Mutating a nanobody against an aryl-sulfate sulfotransferase

The target was an aryl-sulfate sulfotransferase from Alphaproteobacteria, and the sequence used may represent a single domain.

Target sequence: MIRKHSASLHGHRTSFSLEDEFWAELKAIATARAVPLAALISEIDDNRAPESNLSSALRIHVLSWLKNRS

Starting nanobody: EVQLVESGGGVVQPGGSLRLSCAASGFTVSEYNMYWYRQAAGIERELIASIGYLGGTKYVKSVKGRFTISRDNSENTMYLQMNSLRAEDTGLYYCAKSKTLPSLNFFKPRKKDLYWGQGTLVTVSS

This is the structural model for those sequences.
């Protein structure tokens, strides 16, 4: 199920949509790295290409994290 | 084996341009965070430009608007286009690659967490 989320990034409200499975993995990554979820989302937003949207960047981060696990 | 080979350095007049290349082997450039550092005489290496595995770019104030970091996946090469060069841009330029993915410390990597190239010299003088 896809759900809409909001975050405040550098004083700017940003919304994005993620499937429950991707949202769960994103929270697990934040926990595994001992960082706040908002900080993780902010860094991903800062690292994405201008033409990509935040939802896409978040999914790609989850994919990259899972591919780089042994 | 990870290897990074810089090229394109040289002598140029103020206001001139140079394009640095960082040819990579042993990994795919688009999958890692990659960086350009420079080292002026008597100064520690300083981070000047970054390109992340998600495609975002960042620059320090002194080069923003003048320098452009990019990569070409078909050539497995990172570039630094340097325009409007100034005397203070003189130094040894290094490319660097993060050792691991994913990384949250995109803008402040620890130097020990990077693989390094050999450097290419840029001299800006009249």
């Amino acid at each position: 199920m896809i759900r809409k989320h909001s975050a405040s990034l550098h004083g700017h409200r940003t919304s994005f949509s993620l499937e429950d499975e991707f949202w769960a993995e994103l929270k697990a990554i934040a926990t595994a790295r001992a960082v706040p979820l908002a900080a993780l989302i902010s860094e991903i937003d800062d690292n994405r290409a201008p033409e990509s949207n935040l939802s896409s960047a978040l999914r790609i981060h989850v994919l990259s994290w899972l591919k780089n696990r042994s | 084996e990870v290897q990074l080979v810089e090229s394109g350095g040289g002598v140029v007049q103020p206001g001139g341009s140079l394009r640095l290349s960082c040819a990579a082997s042993g990994f795919t450039v688009s999958e890692y965070n990659m960086y350009w550092y420079r080292q002026a005489a008597g100064i520690e290496r300083e981070l000047i430009a970054s390109i992340g595995y998600l495609g975002g770019t960042k620059y320090v104030k002194s080069v923003k608007g003048r320098f452009t970091i990019s990569r070409d996946n078909s050539e497995n090469t990172m570039y630094l286009q340097m325009n409007s060069l100034r005397a203070e841009d003189t130094g040894l330029y290094y490319c660097a690659k993060s050792k691991t993915l994913p990384s949250l410390n995109f803008f402040k990597p620890r130097k020990k967490d990077l693989y390094w190239g050999q450097g290419t010299l840029v001299t800006v003088s009249s």

The site was mostly helical, taking in target residues Glu43 to Asn47 and Ala57 to Asn68, along with the loop residues Arg48 and Ala49. The nanobody met it with Tyr53, Leu54 and Gly56 of CDR2 and Leu101, Leu104, Phe106 and Phe107 of CDR3. Numbering is sequential along each chain and follows no antibody scheme.

All structures and changes in binding were computed, and none was checked by experiment. Each design was made from, and compared with, the best nanobody so far, called the template.

1. With asparagine in place of Leu54 and alanine in place of Pro102, the design ranked worse. Leu54 had packed against the target's Ile44, Asn47, Arg48 and Ile60, whereas Pro102 only grazed its Arg33 and His61. Losing leucine's fit was a plausible cause, but no reliable pose emerged and the two effects could not be separated.

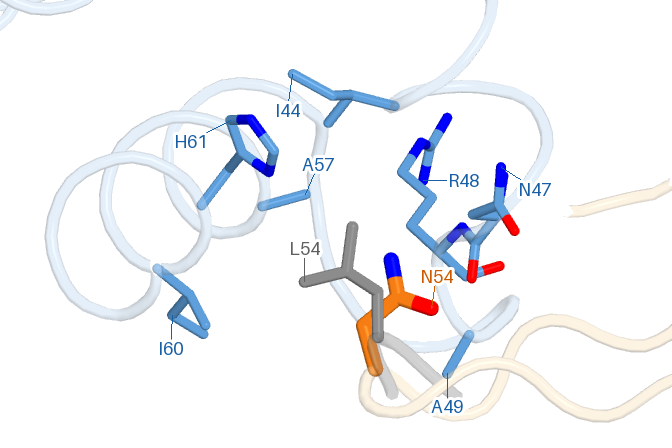
Asparagine (orange) in place of Leu54 (gray), laid onto the template's pose, with target residues including Ile44, Asn47 and Ile60 in blue. In every panel, a dashed line is a polar contact in that particular model; the text goes by what most predictions agree on, which may be fewer bonds.

2. Phenylalanine in place of Tyr53 was predicted to impair binding. The tyrosine had both rested on and hydrogen-bonded to target His61. Phenylalanine lacks only the hydroxyl, yet the pose became uncertain, suggesting that the hydrogen bond mattered.

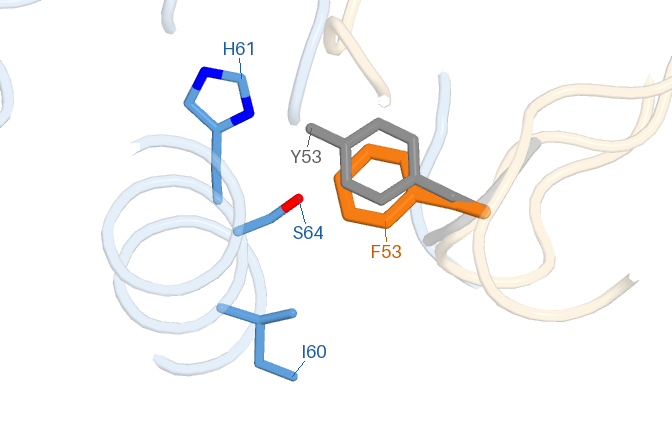
Phenylalanine in place of Tyr53, overlaid on the template's pose beside target Ile60, His61 and Ser64.

3. The design with phenylalanine in place of Gly55 scored below the template. Glycine had lightly touched target Asn47, Arg48 and Ala49, and the variant could not be placed with confidence. A bulky ring may have crowded this spot or strained the CDR2 turn.

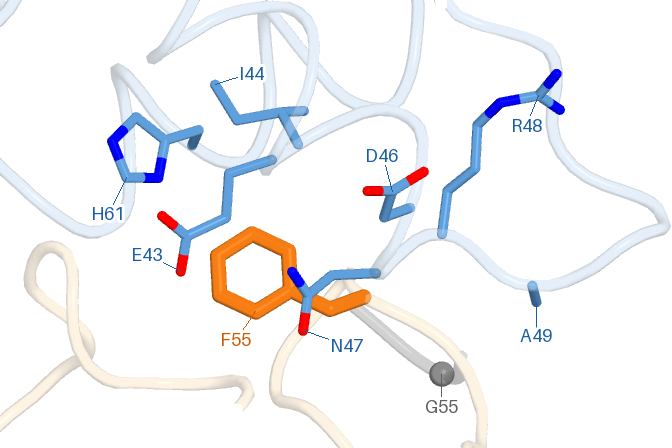
Phenylalanine in place of Gly55, overlaid on the template's pose near target Asn47, Arg48 and Ala49.

4. Threonine in place of Tyr53, with histidine in place of Lys58, lowered predicted affinity. No dependable pose was found. Lys58 had made no lasting contact, so suspicion fell on threonine, which is probably too short to meet target His61 as tyrosine had.

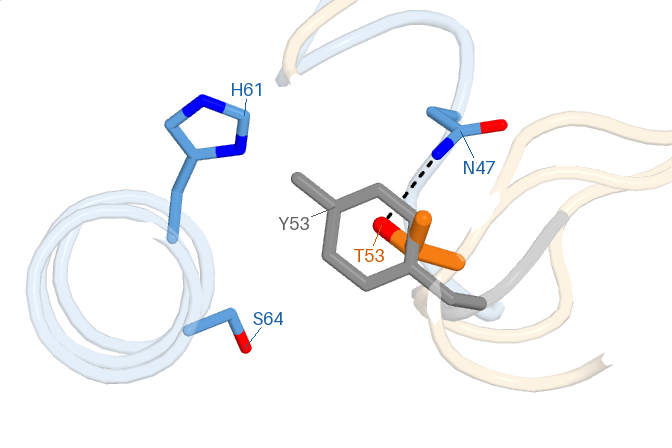
Threonine in place of Tyr53, with target Asn47, His61 and Ser64.

5. Carrying histidine in place of Leu54, the nanobody was predicted to bind worse. Its position on the target was unresolved. A flat, polar ring presumably could not reproduce leucine's fit against the nonpolar target residues Ile44 and Ile60.

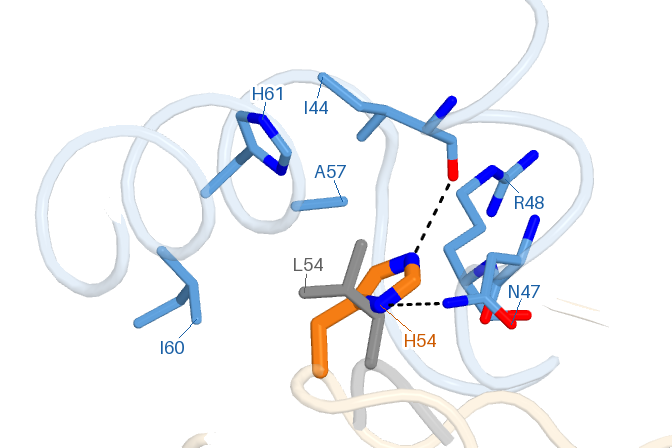
Histidine in place of Leu54, among target Ile44, Asn47, Arg48 and Ile60.

6. A design combining aspartate in place of Gly55 and tyrosine in place of Gly56 ranked worse. Gly56 had shared a main-chain hydrogen bond with target Asn47, and the variant had no trustworthy pose. Glycine permits backbone angles that other residues resist, so either side chain might have distorted the turn.

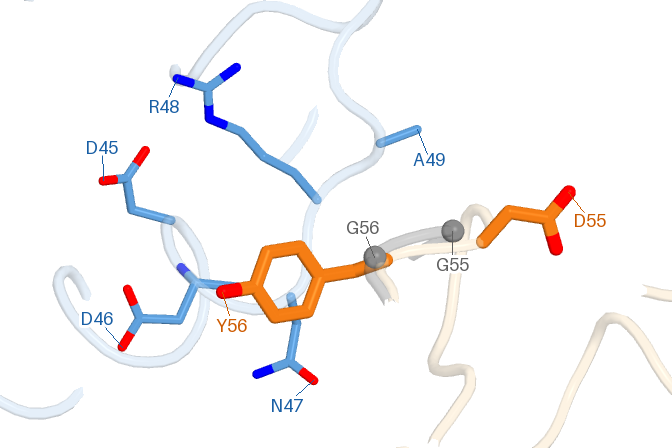
Aspartate in place of Gly55 and tyrosine in place of Gly56, overlaid on the template's pose along target Asp45 to Ala49.

7. With asparagine in place of Leu54 and arginine in place of Gly56, predicted affinity was lower. The original residues had bonded backbone to backbone with target Ala49 and Asn47, respectively. Either mutation could have upset that pairing, though the modelled complex was too uncertain to show it.

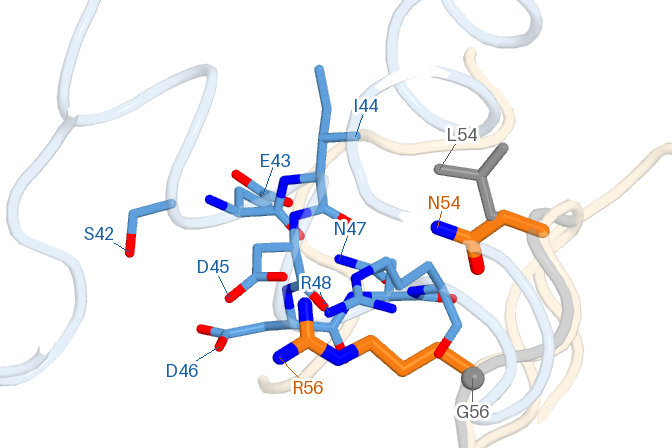
Asparagine in place of Leu54 and arginine in place of Gly56, overlaid on the template's pose along target Ser42 to Arg48.

8. Threonine in place of Tyr53, paired with histidine in place of Phe106, scored below the template. The replaced rings had lain against target His61 and Asn47, respectively. With both changed and no clear pose, the contribution of position 106 remained unknown.

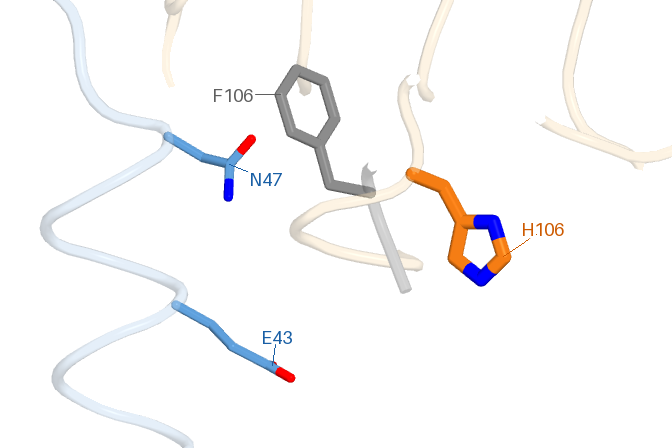
Histidine in place of Phe106, with target Glu43 and Asn47.

9. Glutamate in place of Leu54 and isoleucine in place of Pro102 were together predicted to impair binding. The design found no convincing placement. A charge would probably be costly where leucine had nestled against target Ile44 and Ile60, although the mutation at 102 may have contributed.

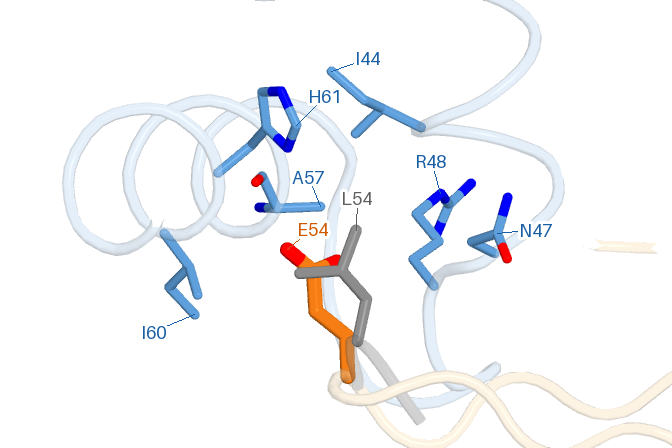
Glutamate in place of Leu54, overlaid on the template's pose near target Ile44, Arg48 and Ile60.

10. Aspartate in place of Ser103 left the ranking about the same. Serine had brushed target Arg33 and Glu43, and aspartate brushed target Asn47 instead, as might suit a peripheral position. Binder Leu54 gained a backbone hydrogen bond to that asparagine, while binder Leu104 lost its packing against target Val35. The starting nanobody remained the template.

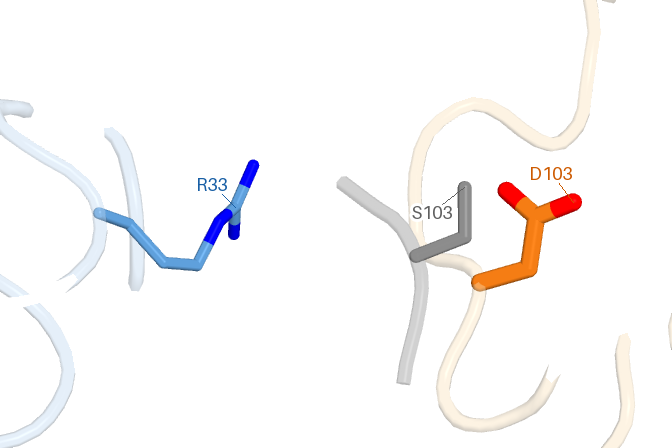
Aspartate in place of Ser103, with target Arg33.

11. The design with asparagine in place of Tyr53 was predicted to bind worse. It had no well-defined pose. Asparagine can form hydrogen bonds, but it likely lacked the reach and flat surface that tyrosine had offered target His61.

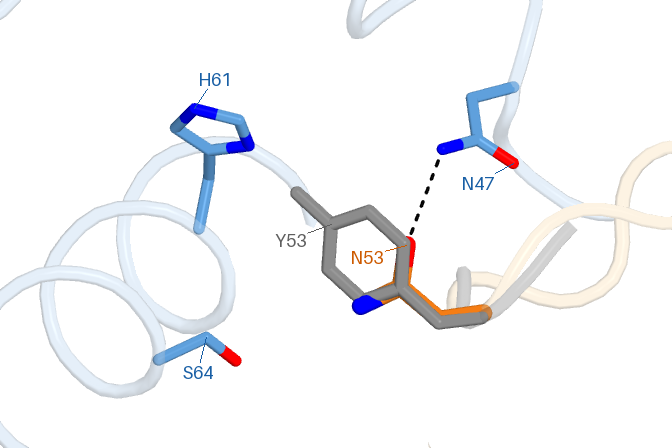
Asparagine in place of Tyr53, with target Asn47, His61 and Ser64.

12. Phenylalanine in place of Pro102 was predicted to improve binding. Where proline had scarcely reached the target, phenylalanine packed against its His61, Ser64 and Trp65 and made a backbone hydrogen bond to its Arg33. The ring plausibly covered surface that proline had left unused. Binder Tyr53 and Leu54 also gained backbone hydrogen bonds to target Asn47, while binder Leu104 stopped packing against target Val35. This design became the template.

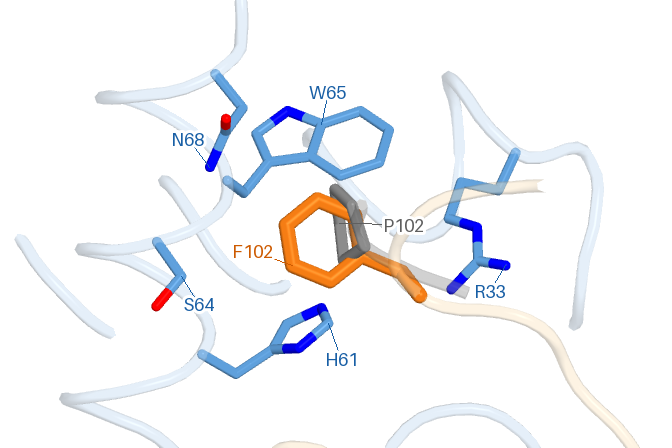
Phenylalanine in place of Pro102, with target Arg33, His61, Ser64, Trp65 and Asn68.

13. With glutamate in place of Lys99 and proline in place of Leu101, the design scored above the template. Position 99 had no stable contact in either form, and proline only skimmed target Asn68, against which leucine had packed. Binder Phe102 now packed there, and binder Leu104 gained packing with target Ile44 and a backbone hydrogen bond to target Asn47. In exchange, the binder lost the packing of Tyr53 against target Asn47 and of Leu54 against target Ile44, as well as Phe102's bond to target Arg33. Proline may have reshaped CDR3, but neither mutation was tested alone. Both were carried forward.

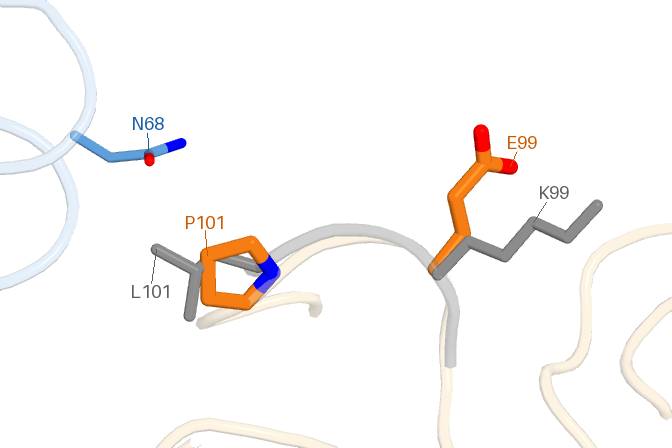
Proline in place of Leu101 and glutamate in place of Lys99, with target Asn68 and the old binder laid onto the new pose.

14. Glutamate in place of Thr100, together with tryptophan in place of Phe107, gave higher predicted affinity. Position 100 had no persistent contact before or after, and tryptophan did not keep phenylalanine's faint touch on target Asp46. The contacts therefore did not explain the gain. Both mutations entered the template.

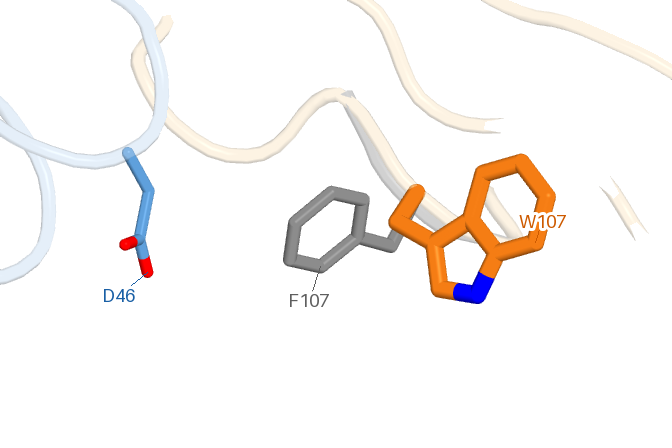
Tryptophan in place of Phe107, with target Asp46.

15. Isoleucine in place of Leu54 scored far below the template. It kept contact with target Asn47 and Arg48, but packed against target Ala57 instead of Ile60 and lost the main-chain hydrogen bond with target Ala49. Isoleucine is just as large and nonpolar as leucine but branches nearer the backbone, so shape appeared to be decisive.

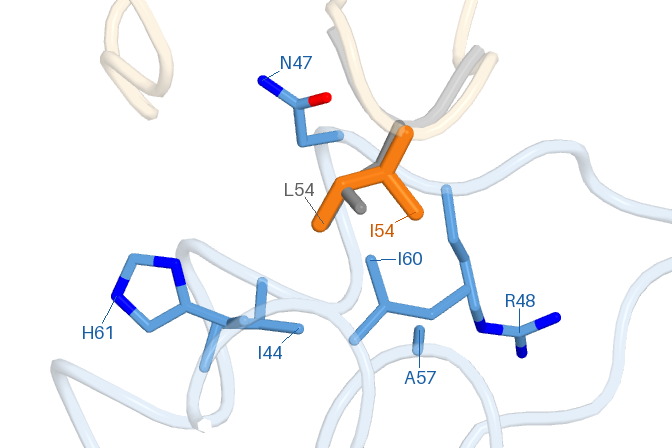
Isoleucine in place of Leu54, among target Asn47, Arg48, Ala57 and Ile60.

16. With aspartate in place of Gly56 and tyrosine in place of Leu104, the nanobody was predicted to bind far worse. Leu104 had sat against target Glu43, Ile44, Asn47 and His61, and both original residues had hydrogen-bonded to that asparagine. Tyrosine may have been too large, or aspartate may have bent CDR2; there was no credible pose to distinguish these explanations.

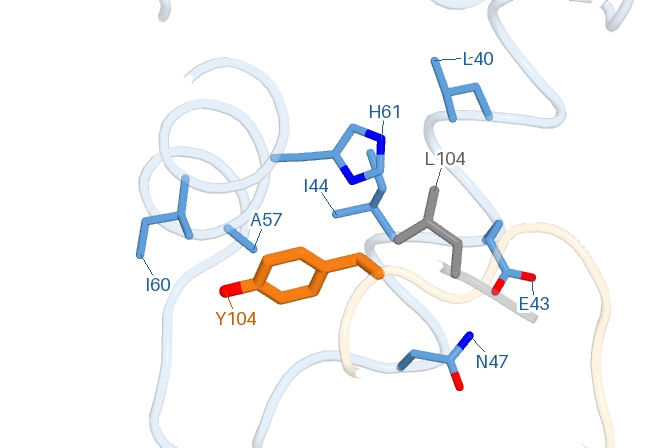
Tyrosine in place of Leu104, among target Glu43, Ile44, Asn47 and His61.

17. Threonine in place of Tyr53 and isoleucine in place of Gly56 made predicted affinity much lower. The complex could not be modelled reliably. Both original residues had made backbone hydrogen bonds to target Asn47, and tyrosine had also engaged target His61 and Ser64. Side chains branching close to the backbone probably suited this turn poorly.

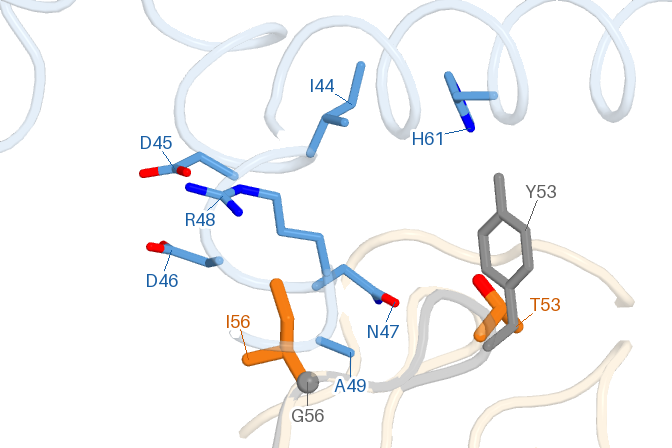
Threonine in place of Tyr53 and isoleucine in place of Gly56, overlaid on the template's pose near target Asn47 and His61.

18. The design with glutamine in place of Gly52 and tyrosine in place of Leu104 ranked far worse. Gly52 had just reached target Asn47, against which Leu104 had packed, and the variant had no settled pose. Added bulk there was a likely cause. The tyrosine, shared with design 16, was suspect but never isolated.

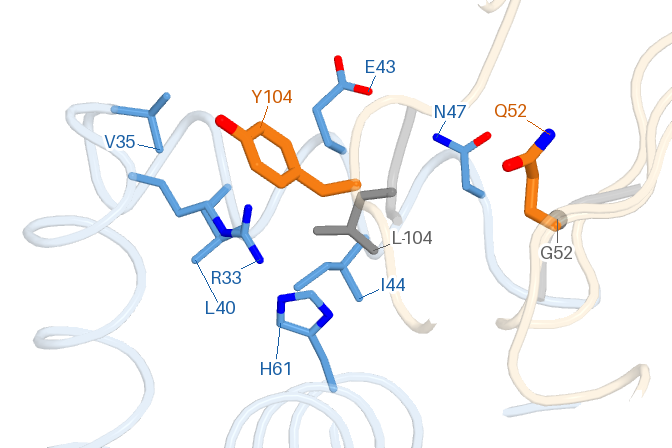
Tyrosine in place of Leu104 and glutamine in place of Gly52, with target Glu43, Ile44, Asn47 and His61.

The best overall was design 14, which ranked far better than the start and had a confidently predicted interface. It carried Glu99, Glu100, Pro101, Phe102 and Trp107, all in CDR3.

Final nanobody: EVQLVESGGGVVQPGGSLRLSCAASGFTVSEYNMYWYRQAAGIERELIASIGYLGGTKYVKSVKGRFTISRDNSENTMYLQMNSLRAEDTGLYYCAKSEEPFSLNFWKPRKKDLYWGQGTLVTVSS

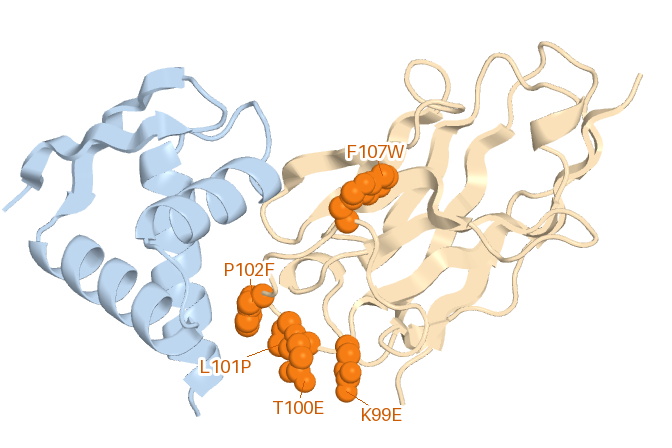
The whole final complex, with the target pale blue, the binder pale orange and side chains that differ from the start as orange spheres.

The predictions favored a binder that surrounded target Asn47. In the final model, that residue hydrogen-bonded with the binder's Asn33 in CDR1, Tyr53 through Gly56 in CDR2 and Leu104 in CDR3, while binder Phe106 lay against it and target Asp46. CDR2 did best with tyrosine at 53, offering a hydroxyl at the right reach for target His61, leucine at 54, shaped to meet target Ile60, and glycines at 55 and 56.

In CDR3, the predictions favored an aromatic ring at 102 against target Ser64 and Asn68, and retained leucine at 104 among target Glu43, Ile44 and His61. The other accepted mutations were supported only as pairs. The predictions argued against shortening Tyr53 or removing its hydroxyl, putting polar or differently branched residues at 54, and adding bulk at 55. Larger residues at 52, 56 and 104 also looked best avoided, though that evidence came only from paired mutations.